# Designing a minibinder against a PqqD family protein

The target is a PqqD family protein from Bacilli.

Target sequence: MVRKVKRELKIINQDDGAMVLDKSRGIYFQVNAAGVIMLEGLSRGMTMDELVKKLENTFSIDYAQAKTDVNEFIDLLKEMELA

Starting binder sequence: EVVFEDKVKFDLDSPMTPAIPENPDADVAPYLKQLGKNSFEVYIYDLDGNYLETVEAPELNESYESGDYRVKVEKVKNKKGKEIYEVTLTKLKR

Here is the predicted structure of the unmutated complex.
Amino acid sequence: MVRKVKRELKIINQDDGAMVLDKSRGIYFQVNAAGVIMLEGLSRGMTMDELVKKLENTFSIDYAQAKTDVNEFIDLLKEMELA
Amino acid sequence: EVVFEDKVKFDLDSPMTPAIPENPDADVAPYLKQLGKNSFEVYIYDLDGNYLETVEAPELNESYESGDYRVKVEKVKNKKGKEIYEVTLTKLKR
């Protein structure tokens, strides 16, 4: 169960991502592999720096790209009222 | 006979895409898995998070049926002109 975001979410893992349910609003989200890593990392209390390093290693991307991806994901969470 | 028809757009490059039904009668949500350039599987969940069925869609623009559902996957453009996918999900009365 994700505890670091604004809402309680149910994560249903798939091979290439996840289906994520916000049951309080009845809203589903489709989350890709990078999104799963970031969402699960936030729920485990990873810092922004730890998330960035996780993405760098998992996807073999440089720091600047990984930081951009983390910031964009945080913005998406805020847009969907999840953070 | 059709119980409902719904459409959901997916940007598979985005880390997160809302699957909000356009049709308020829709009681399921699709998950779109890409298998190849034009080949997909559509996983169907109820609104409580339970998996129901998978419908294979080996070609774009064609309808496929499995169990209680029919799906079609099409390429469409979003408001910014980016190519994304639209799933038409039809629940059939059987």
């Amino acid at each position: 169960m994700v505890r670091k975001v604004k809402r309680e979410l149910k994560i249903i893992n798939q091979d290439d991502g996840a289906m994520v349910l916000d049951k309080s609003r009845g809203i589903y989200f489709q989350v890709n592999a990078a999104g799963v890593i970031m969402l699960e990392g936030l729920s485990r209390g990873m810092t922004m720096d730890e998330l960035v390093k996780k993405l760098e290693n998992t996807f073999s991307i440089d720091y600047a790209q990984a930081k951009t991806d983390v910031n964009e994901f945080i913005d998406l969470l805020k847009e969907m009222e999840l953070a | 006979e059709v119980v409902f028809e719904d459409k959901v757009k997916f940007d598979l490059d985005s880390p997160m895409t809302p699957a909000i039904p356009e049709n308020p009668d829709a009681d399921v949500a699709p998950y779109l898995k890409q298998l190849g350039k034009n080949s997909f599987e559509v996983y169907i969940y109820d609104l409580d998070g339970n998996y129901l069925e998978t419908v294979e869609a080996p070609e774009l623009n064609e309808s496929y049926e499995s169990g209680d559902y029919r799906v079609k996957v099409e390429k469409v453009k979003n408001k910014k002109g980016k190519e994304i996918y639209e799933v038409t999900l039809t629940k059939l009365k059987r």

All structures and outcomes here are computed predictions, unconfirmed by experiment.

## 1. A29L

Binder A29, in strand 3, rests against target Y28. The first variant swaps it for the larger leucine.

Predicted binding is essentially unchanged, so the starting design remains the parent sequence, on which further swaps are made. Leucine still touches only Y28, and its extra carbons apparently find nothing new to cover.

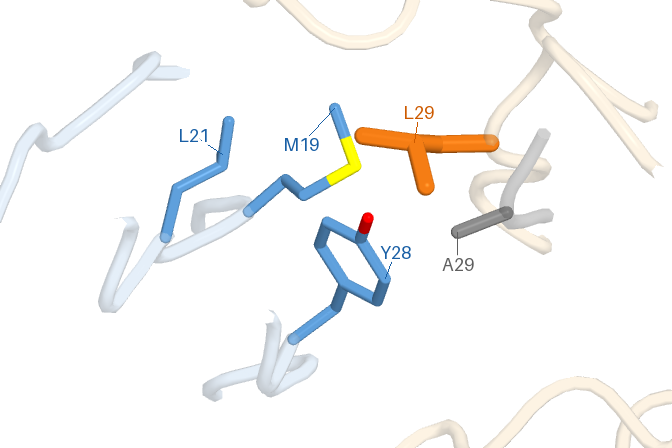
Binder swap A29L, with the old side chain in gray, the new one in orange, and target M19, L21 and Y28 in blue. In every panel, a dashed line is a polar contact in that particular model; the discussion ignores those that don't recur across predictions.

## 2. Y31N and N50R

Binder Y31, in strand 3, lies against target Q14, D16, A18, M19 and Q30, and hydrogen-bonds to D16 and the G17 backbone. It becomes asparagine, while binder N50, a loop residue off the interface, becomes arginine.

Predicted binding is weaker, and both swaps are dropped. N31 hydrogen-bonds to target Q14 and Q30 but no longer reaches D16, G17 or A18. Since R50 finds no lasting partner, the missing aromatic ring is the likelier cause.

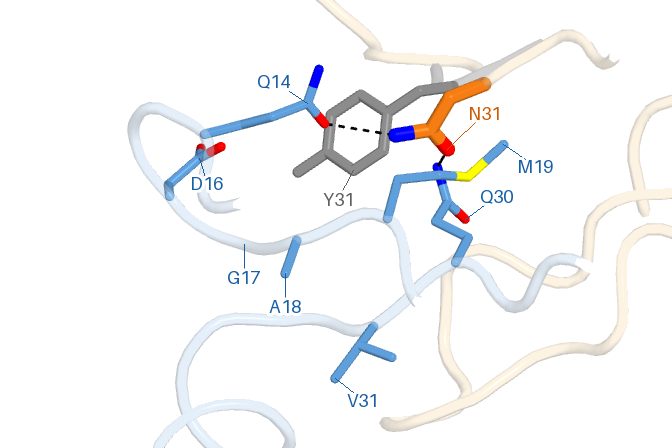
Binder swap Y31N among target Q14, D16, G17, A18, M19 and Q30.

## 3. Y31W and Y43I

Here tryptophan replaces binder Y31 and its hydrogen-bonding hydroxyl. Isoleucine replaces binder Y43, which leans on target Q14 from strand 4.

The pair is predicted to destabilize the complex and is discarded. W31 covers much the same surface but loses the hydrogen bonds to target D16 and G17, and I43 loses touch with Q14. A large ring alone may be insufficient, although either swap could be responsible.

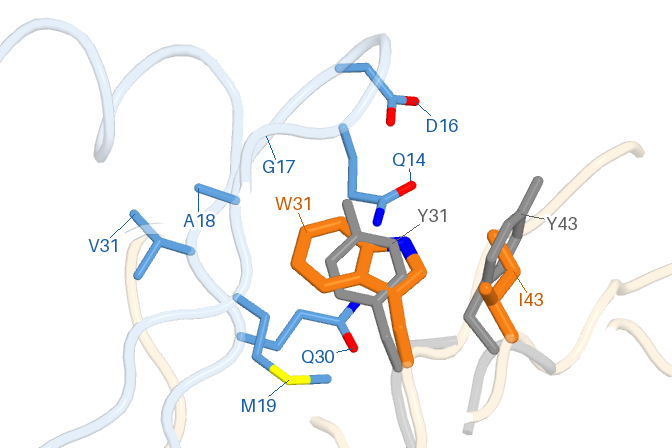
Binder swaps Y31W and Y43I near target Q14, D16, G17, M19 and Q30.

## 4. Q34R and Y43I

Binder Q34, in strand 3, only grazes target D16. It becomes arginine, and binder Y43, next to target Q14, again becomes isoleucine.

Predicted binding holds level, and the parent sequence stays. R34 remains at the fringe of D16, and I43 only brushes Q14. Losing the ring at position 43 seems tolerable, which points toward Y31W as the costly swap in the previous variant.

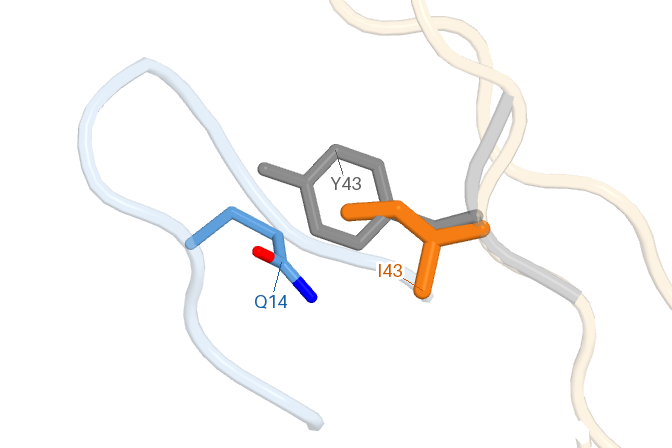
Binder swap Y43I beside target Q14.

## 5. E62K and Y69F

Binder E62, in a loop, and Y69, in strand 7, have no persistent contact with the target. The swaps reverse a charge and remove a hydroxyl.

The predicted effect is negligible, and neither is kept. Both new side chains also stay off the interface, which probably explains the result.

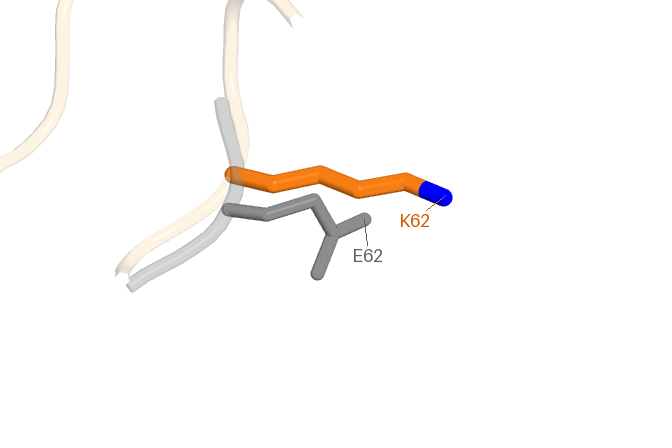
Binder swap E62K, with no target residue close enough to show.

## 6. S39K

Binder S39 sits in a loop that does not engage the target. Lysine puts a long, positive side chain there.

The complex is predicted to be about as stable as before, so serine stays. K39 finds no regular partner, and a charge presumably adds little without one.

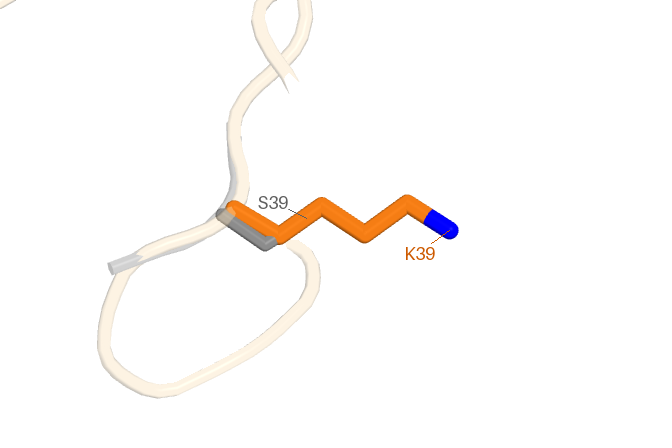
Binder swap S39K, with no target residue near enough to draw.

## 7. T17K and Q34N

Binder T17, in strand 2, pairs backbone to backbone with target Q30. It becomes lysine, while binder Q34, at the edge of target D16, shortens to asparagine.

This variant has weaker predicted binding and is set aside. K17 loses the backbone hydrogen bond, N34 is out of contact, and binder S14 loses its bond to target N32. Threonine is branched at its beta carbon and favors extended strands, so replacing it may loosen the pairing, though Q34N could contribute.

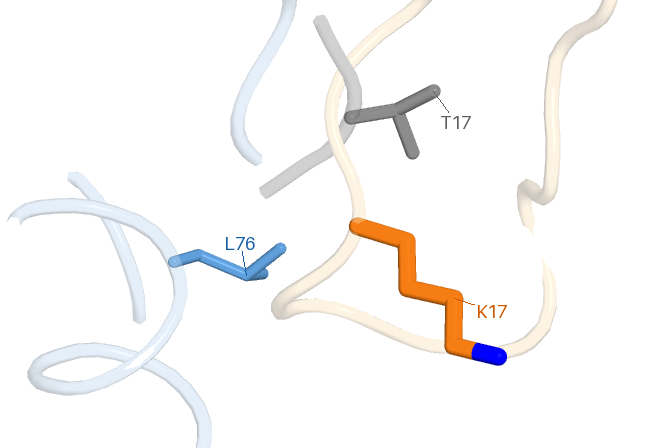
Binder swap T17K with target L76, the old binder laid onto the new pose.

## 8. P15N

Binder P15, in the loop before strand 2, shares a backbone hydrogen bond with target N32 and touches the target's helical F73 and L76. It is swapped for asparagine.

Predicted binding is stronger, and P15N enters the parent sequence. N15 keeps the backbone bond, adds a side-chain hydrogen bond to N32, and settles against target N32 and M38. Nearby, binder T17 now packs against target Q30. An amide can both donate and accept hydrogen bonds, and its match with N32 plausibly outweighs proline's lost nonpolar contacts.

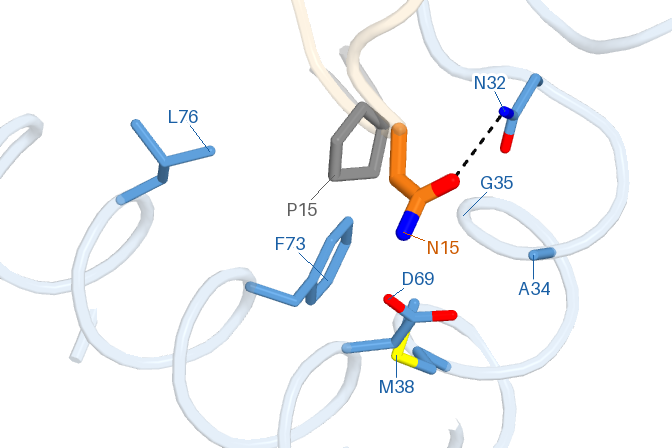
Binder swap P15N near target N32, M38, F73 and L76.

## 9. M16A

Binder M16 reaches from strand 2 into a hydrophobic patch formed by target F29, V31, F73, L76 and L77. Alanine cuts it back to a methyl group.

Predicted binding scarcely moves, and the parent sequence keeps methionine. A16 touches only F73, while binder P18 picks up target L76. The contacts do not explain why losing so much packing costs so little.

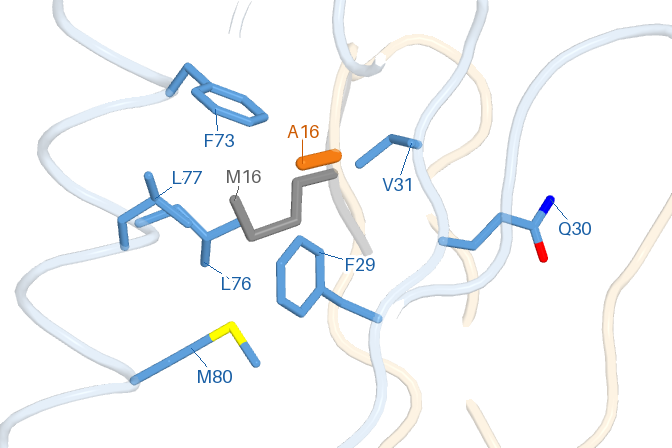
Binder swap M16A among target F29, V31, F73, L76 and L77.

## 10. P18L

Binder P18, in strand 2, lies against target M80. Leucine offers a larger side chain and a freer backbone.

The swap is neutral for predicted binding and is not adopted. L18 meets the same M80, suggesting that added bulk has little to gain here.

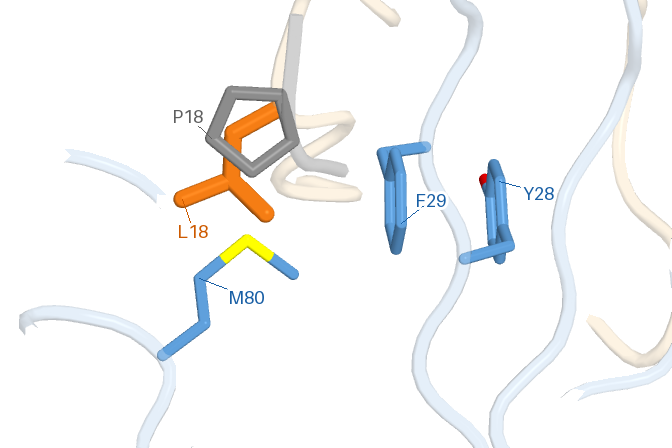
Binder swap P18L near target Y28, F29 and M80.

## 11. D48E

Binder D48, in a loop, has a backbone hydrogen bond with target K10. Glutamate carries the same charge on a longer arm.

No appreciable change in binding is predicted, so aspartate remains. E48 keeps the K10 bond and forms a salt bridge with target K23. Ion pairs between flexible side chains often yield little because water competes for both charges, which may apply here.

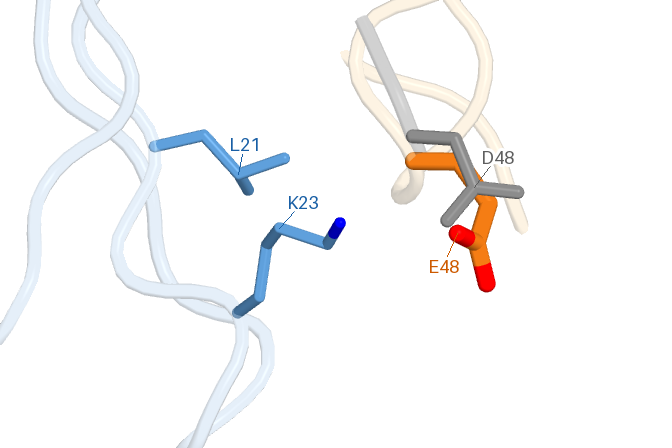
Binder swap D48E beside target L21 and K23.

## 12. P18A

Binder P18, the neighbor of target M80, is now swapped for the small alanine.

Predicted stability is comparable to that of the parent sequence, which is retained. A18 still reaches M80. With proline, leucine and alanine performing alike, this position seems tolerant of different nonpolar shapes.

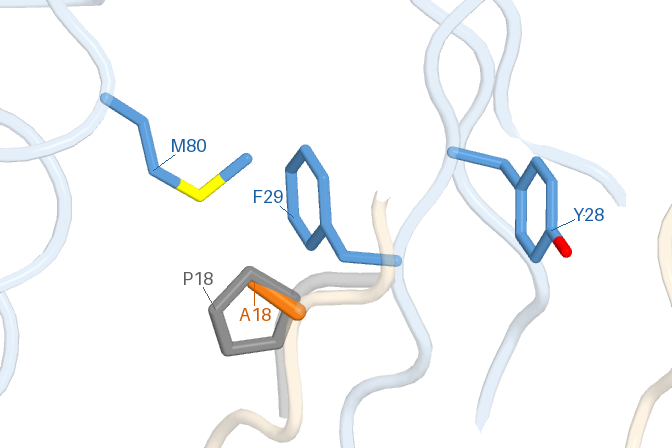
Binder swap P18A near target Y28, F29 and M80.

## 13. A29L

In the parent sequence carrying N15, binder A29 touches target M19 as well as Y28. Leucine is tried in this setting.

The swap is predicted to stabilize the complex and is carried forward. L29 lies against target L21 and Y28, while binder M16 gains contact with target M80. The same swap was neutral in variant 1, where it did not reach L21. P15N may have adjusted how the binder sits, letting leucine fit this nonpolar surface better.

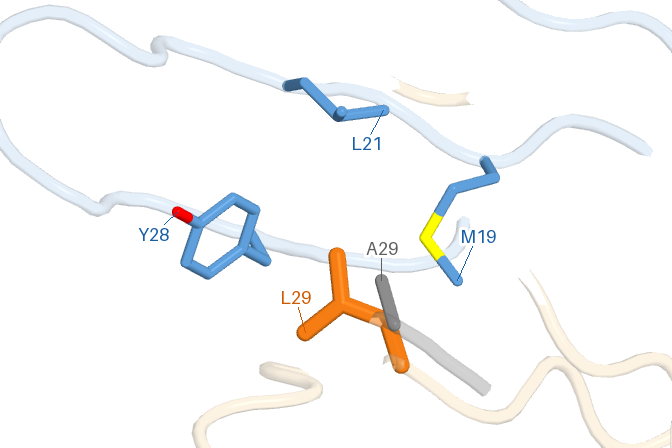
Binder swap A29L with target M19, L21 and Y28.

## 14. N15S

Binder N15 bonds to target N32 through both backbone and side chain, and touches target M38. Serine is also polar, but shorter.

Predicted binding weakens, so asparagine stays. S15 retains only the backbone bond. Proline and serine both make that bond and both fare worse than asparagine, which suggests that the advantage lies in the reach and hydrogen bonding of the amide.

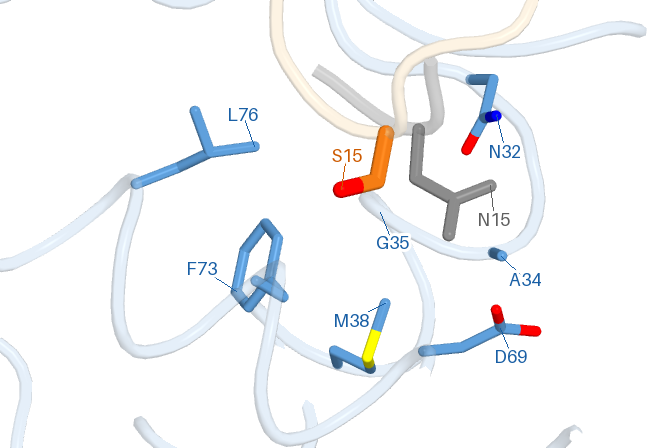
Binder swap N15S near target N32, M38 and F73.

## 15. T17Y

Binder T17 both pairs with the backbone of target Q30 and packs against that residue. Tyrosine introduces a large ring.

The complex is predicted to be less stable, and the swap is rejected. Y17 keeps these interactions and even adds a hydrogen bond to Q30, but binder Y31 loses its bond to target G17. The local contacts do not explain the decline. A preference for a compact, strand-forming residue would fit both this result and the lysine variant.

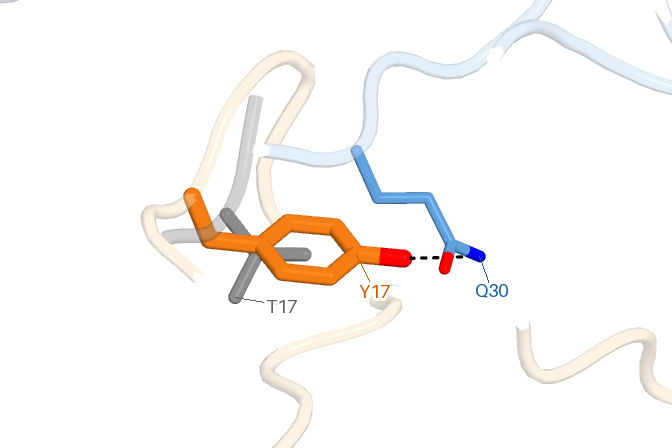
Binder swap T17Y beside target Q30.

## 16. L32E

Binder L32, in strand 3, meets the target only through a backbone hydrogen bond with Q30. Glutamate replaces its nonpolar side chain with a charged one.

Predicted binding is far weaker, and leucine is retained. E32 hydrogen-bonds to Q30, but the original backbone bond is gone. Binder F10 and T17 also stop packing against Q30, and binder Y43 leaves target Q14. Leucine probably supports the binder's own structure here, holding several neighbors in position.

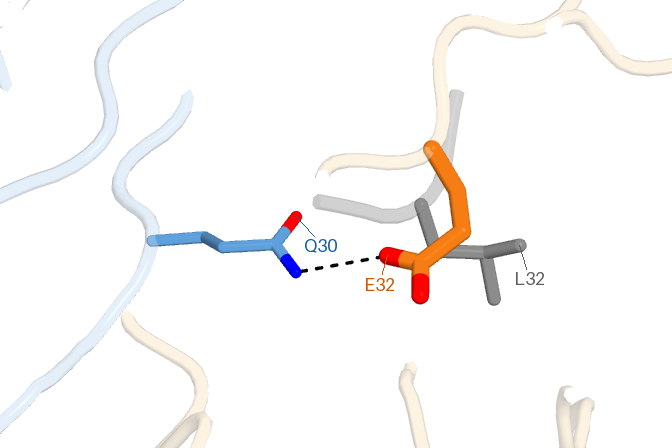
Binder swap L32E beside target Q30.

## 17. Y31H

Binder Y31 still spans target Q14, D16, A18, M19 and Q30, with hydrogen bonds to D16 and G17. Histidine supplies a smaller, more polar ring.

This swap is predicted to destabilize the complex greatly, and tyrosine stays. H31 hydrogen-bonds to D16 and Q30 but loses G17, A18 and M19. Taken with asparagine and tryptophan, it suggests that the site needs both broad packing and a polar group at the ring's far end, as tyrosine provides.

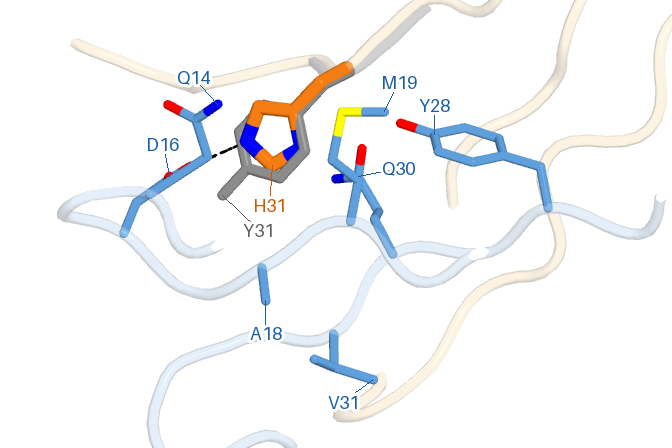
Binder swap Y31H among target Q14, D16, A18, M19 and Q30.

## 18. Y43R and A57V

Binder Y43, resting on target Q14, becomes arginine. Binder A57, in strand 5 and off the interface, becomes valine.

Together they give stronger predicted binding, and both are kept. R43 hydrogen-bonds to Q14 and forms a salt bridge with target D15. Binder Y45 gains contact with target M19, although binder Y31 loses its bond to target G17. V57 stays out of contact, so arginine's fit to this acidic loop is the likelier explanation, but neither swap is tested alone.

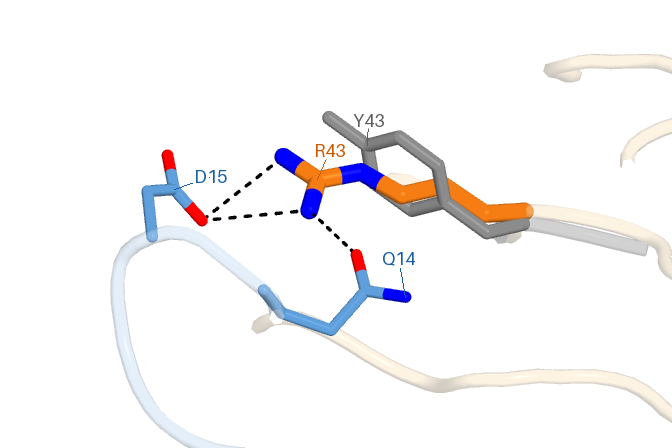
Binder swap Y43R beside target Q14 and D15.

## What this target wants from a binder

The best design carries P15N, A29L, Y43R and A57V. Its predicted binding is far stronger than that of the starting design, and its interface is modelled with confidence.

Final binder sequence: EVVFEDKVKFDLDSNMTPAIPENPDADVLPYLKQLGKNSFEVRIYDLDGNYLETVEVPELNESYESGDYRVKVEKVKNKKGKEIYEVTLTKLKR

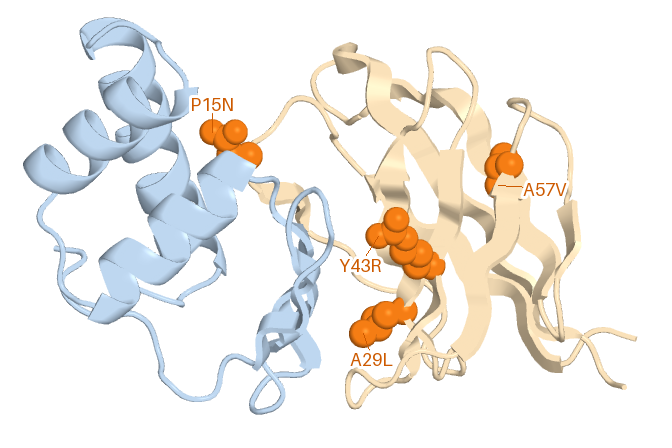
The whole final complex, with the target in pale blue, the binder in pale orange, and side chains that differ from the start as orange spheres.

The predictions favor a binder whose backbone at positions 15, 17 and 19 pairs with target N32, Q30 and Y28. Along this stretch they prefer asparagine at 15, reaching target N32 and M38, and a compact threonine at 17. In binder strand 3 they favor tyrosine at 31, covering target A18 and M19 while bonding to D16, and leucine at 32. Leucine at 29, against target Y28 and its nonpolar neighbors, helps once binder N15 is present.

The target's Q14 to D16 loop appears to suit positive and hydrogen-bonding side chains, supplied by binder K33, R43 and Y45. Binder M16 covers the hydrophobic patch around target F73, yet alanine is tolerated there. The swaps tried at binder positions 18 and 48 make little difference, as do variants changed only away from the interface.

The predictions argue most strongly against glutamate at binder position 32 and histidine at 31. They also disfavor serine at 15 and tyrosine at 17 and, less certainly because the swaps came in pairs, lysine at 17 and asparagine or tryptophan at 31.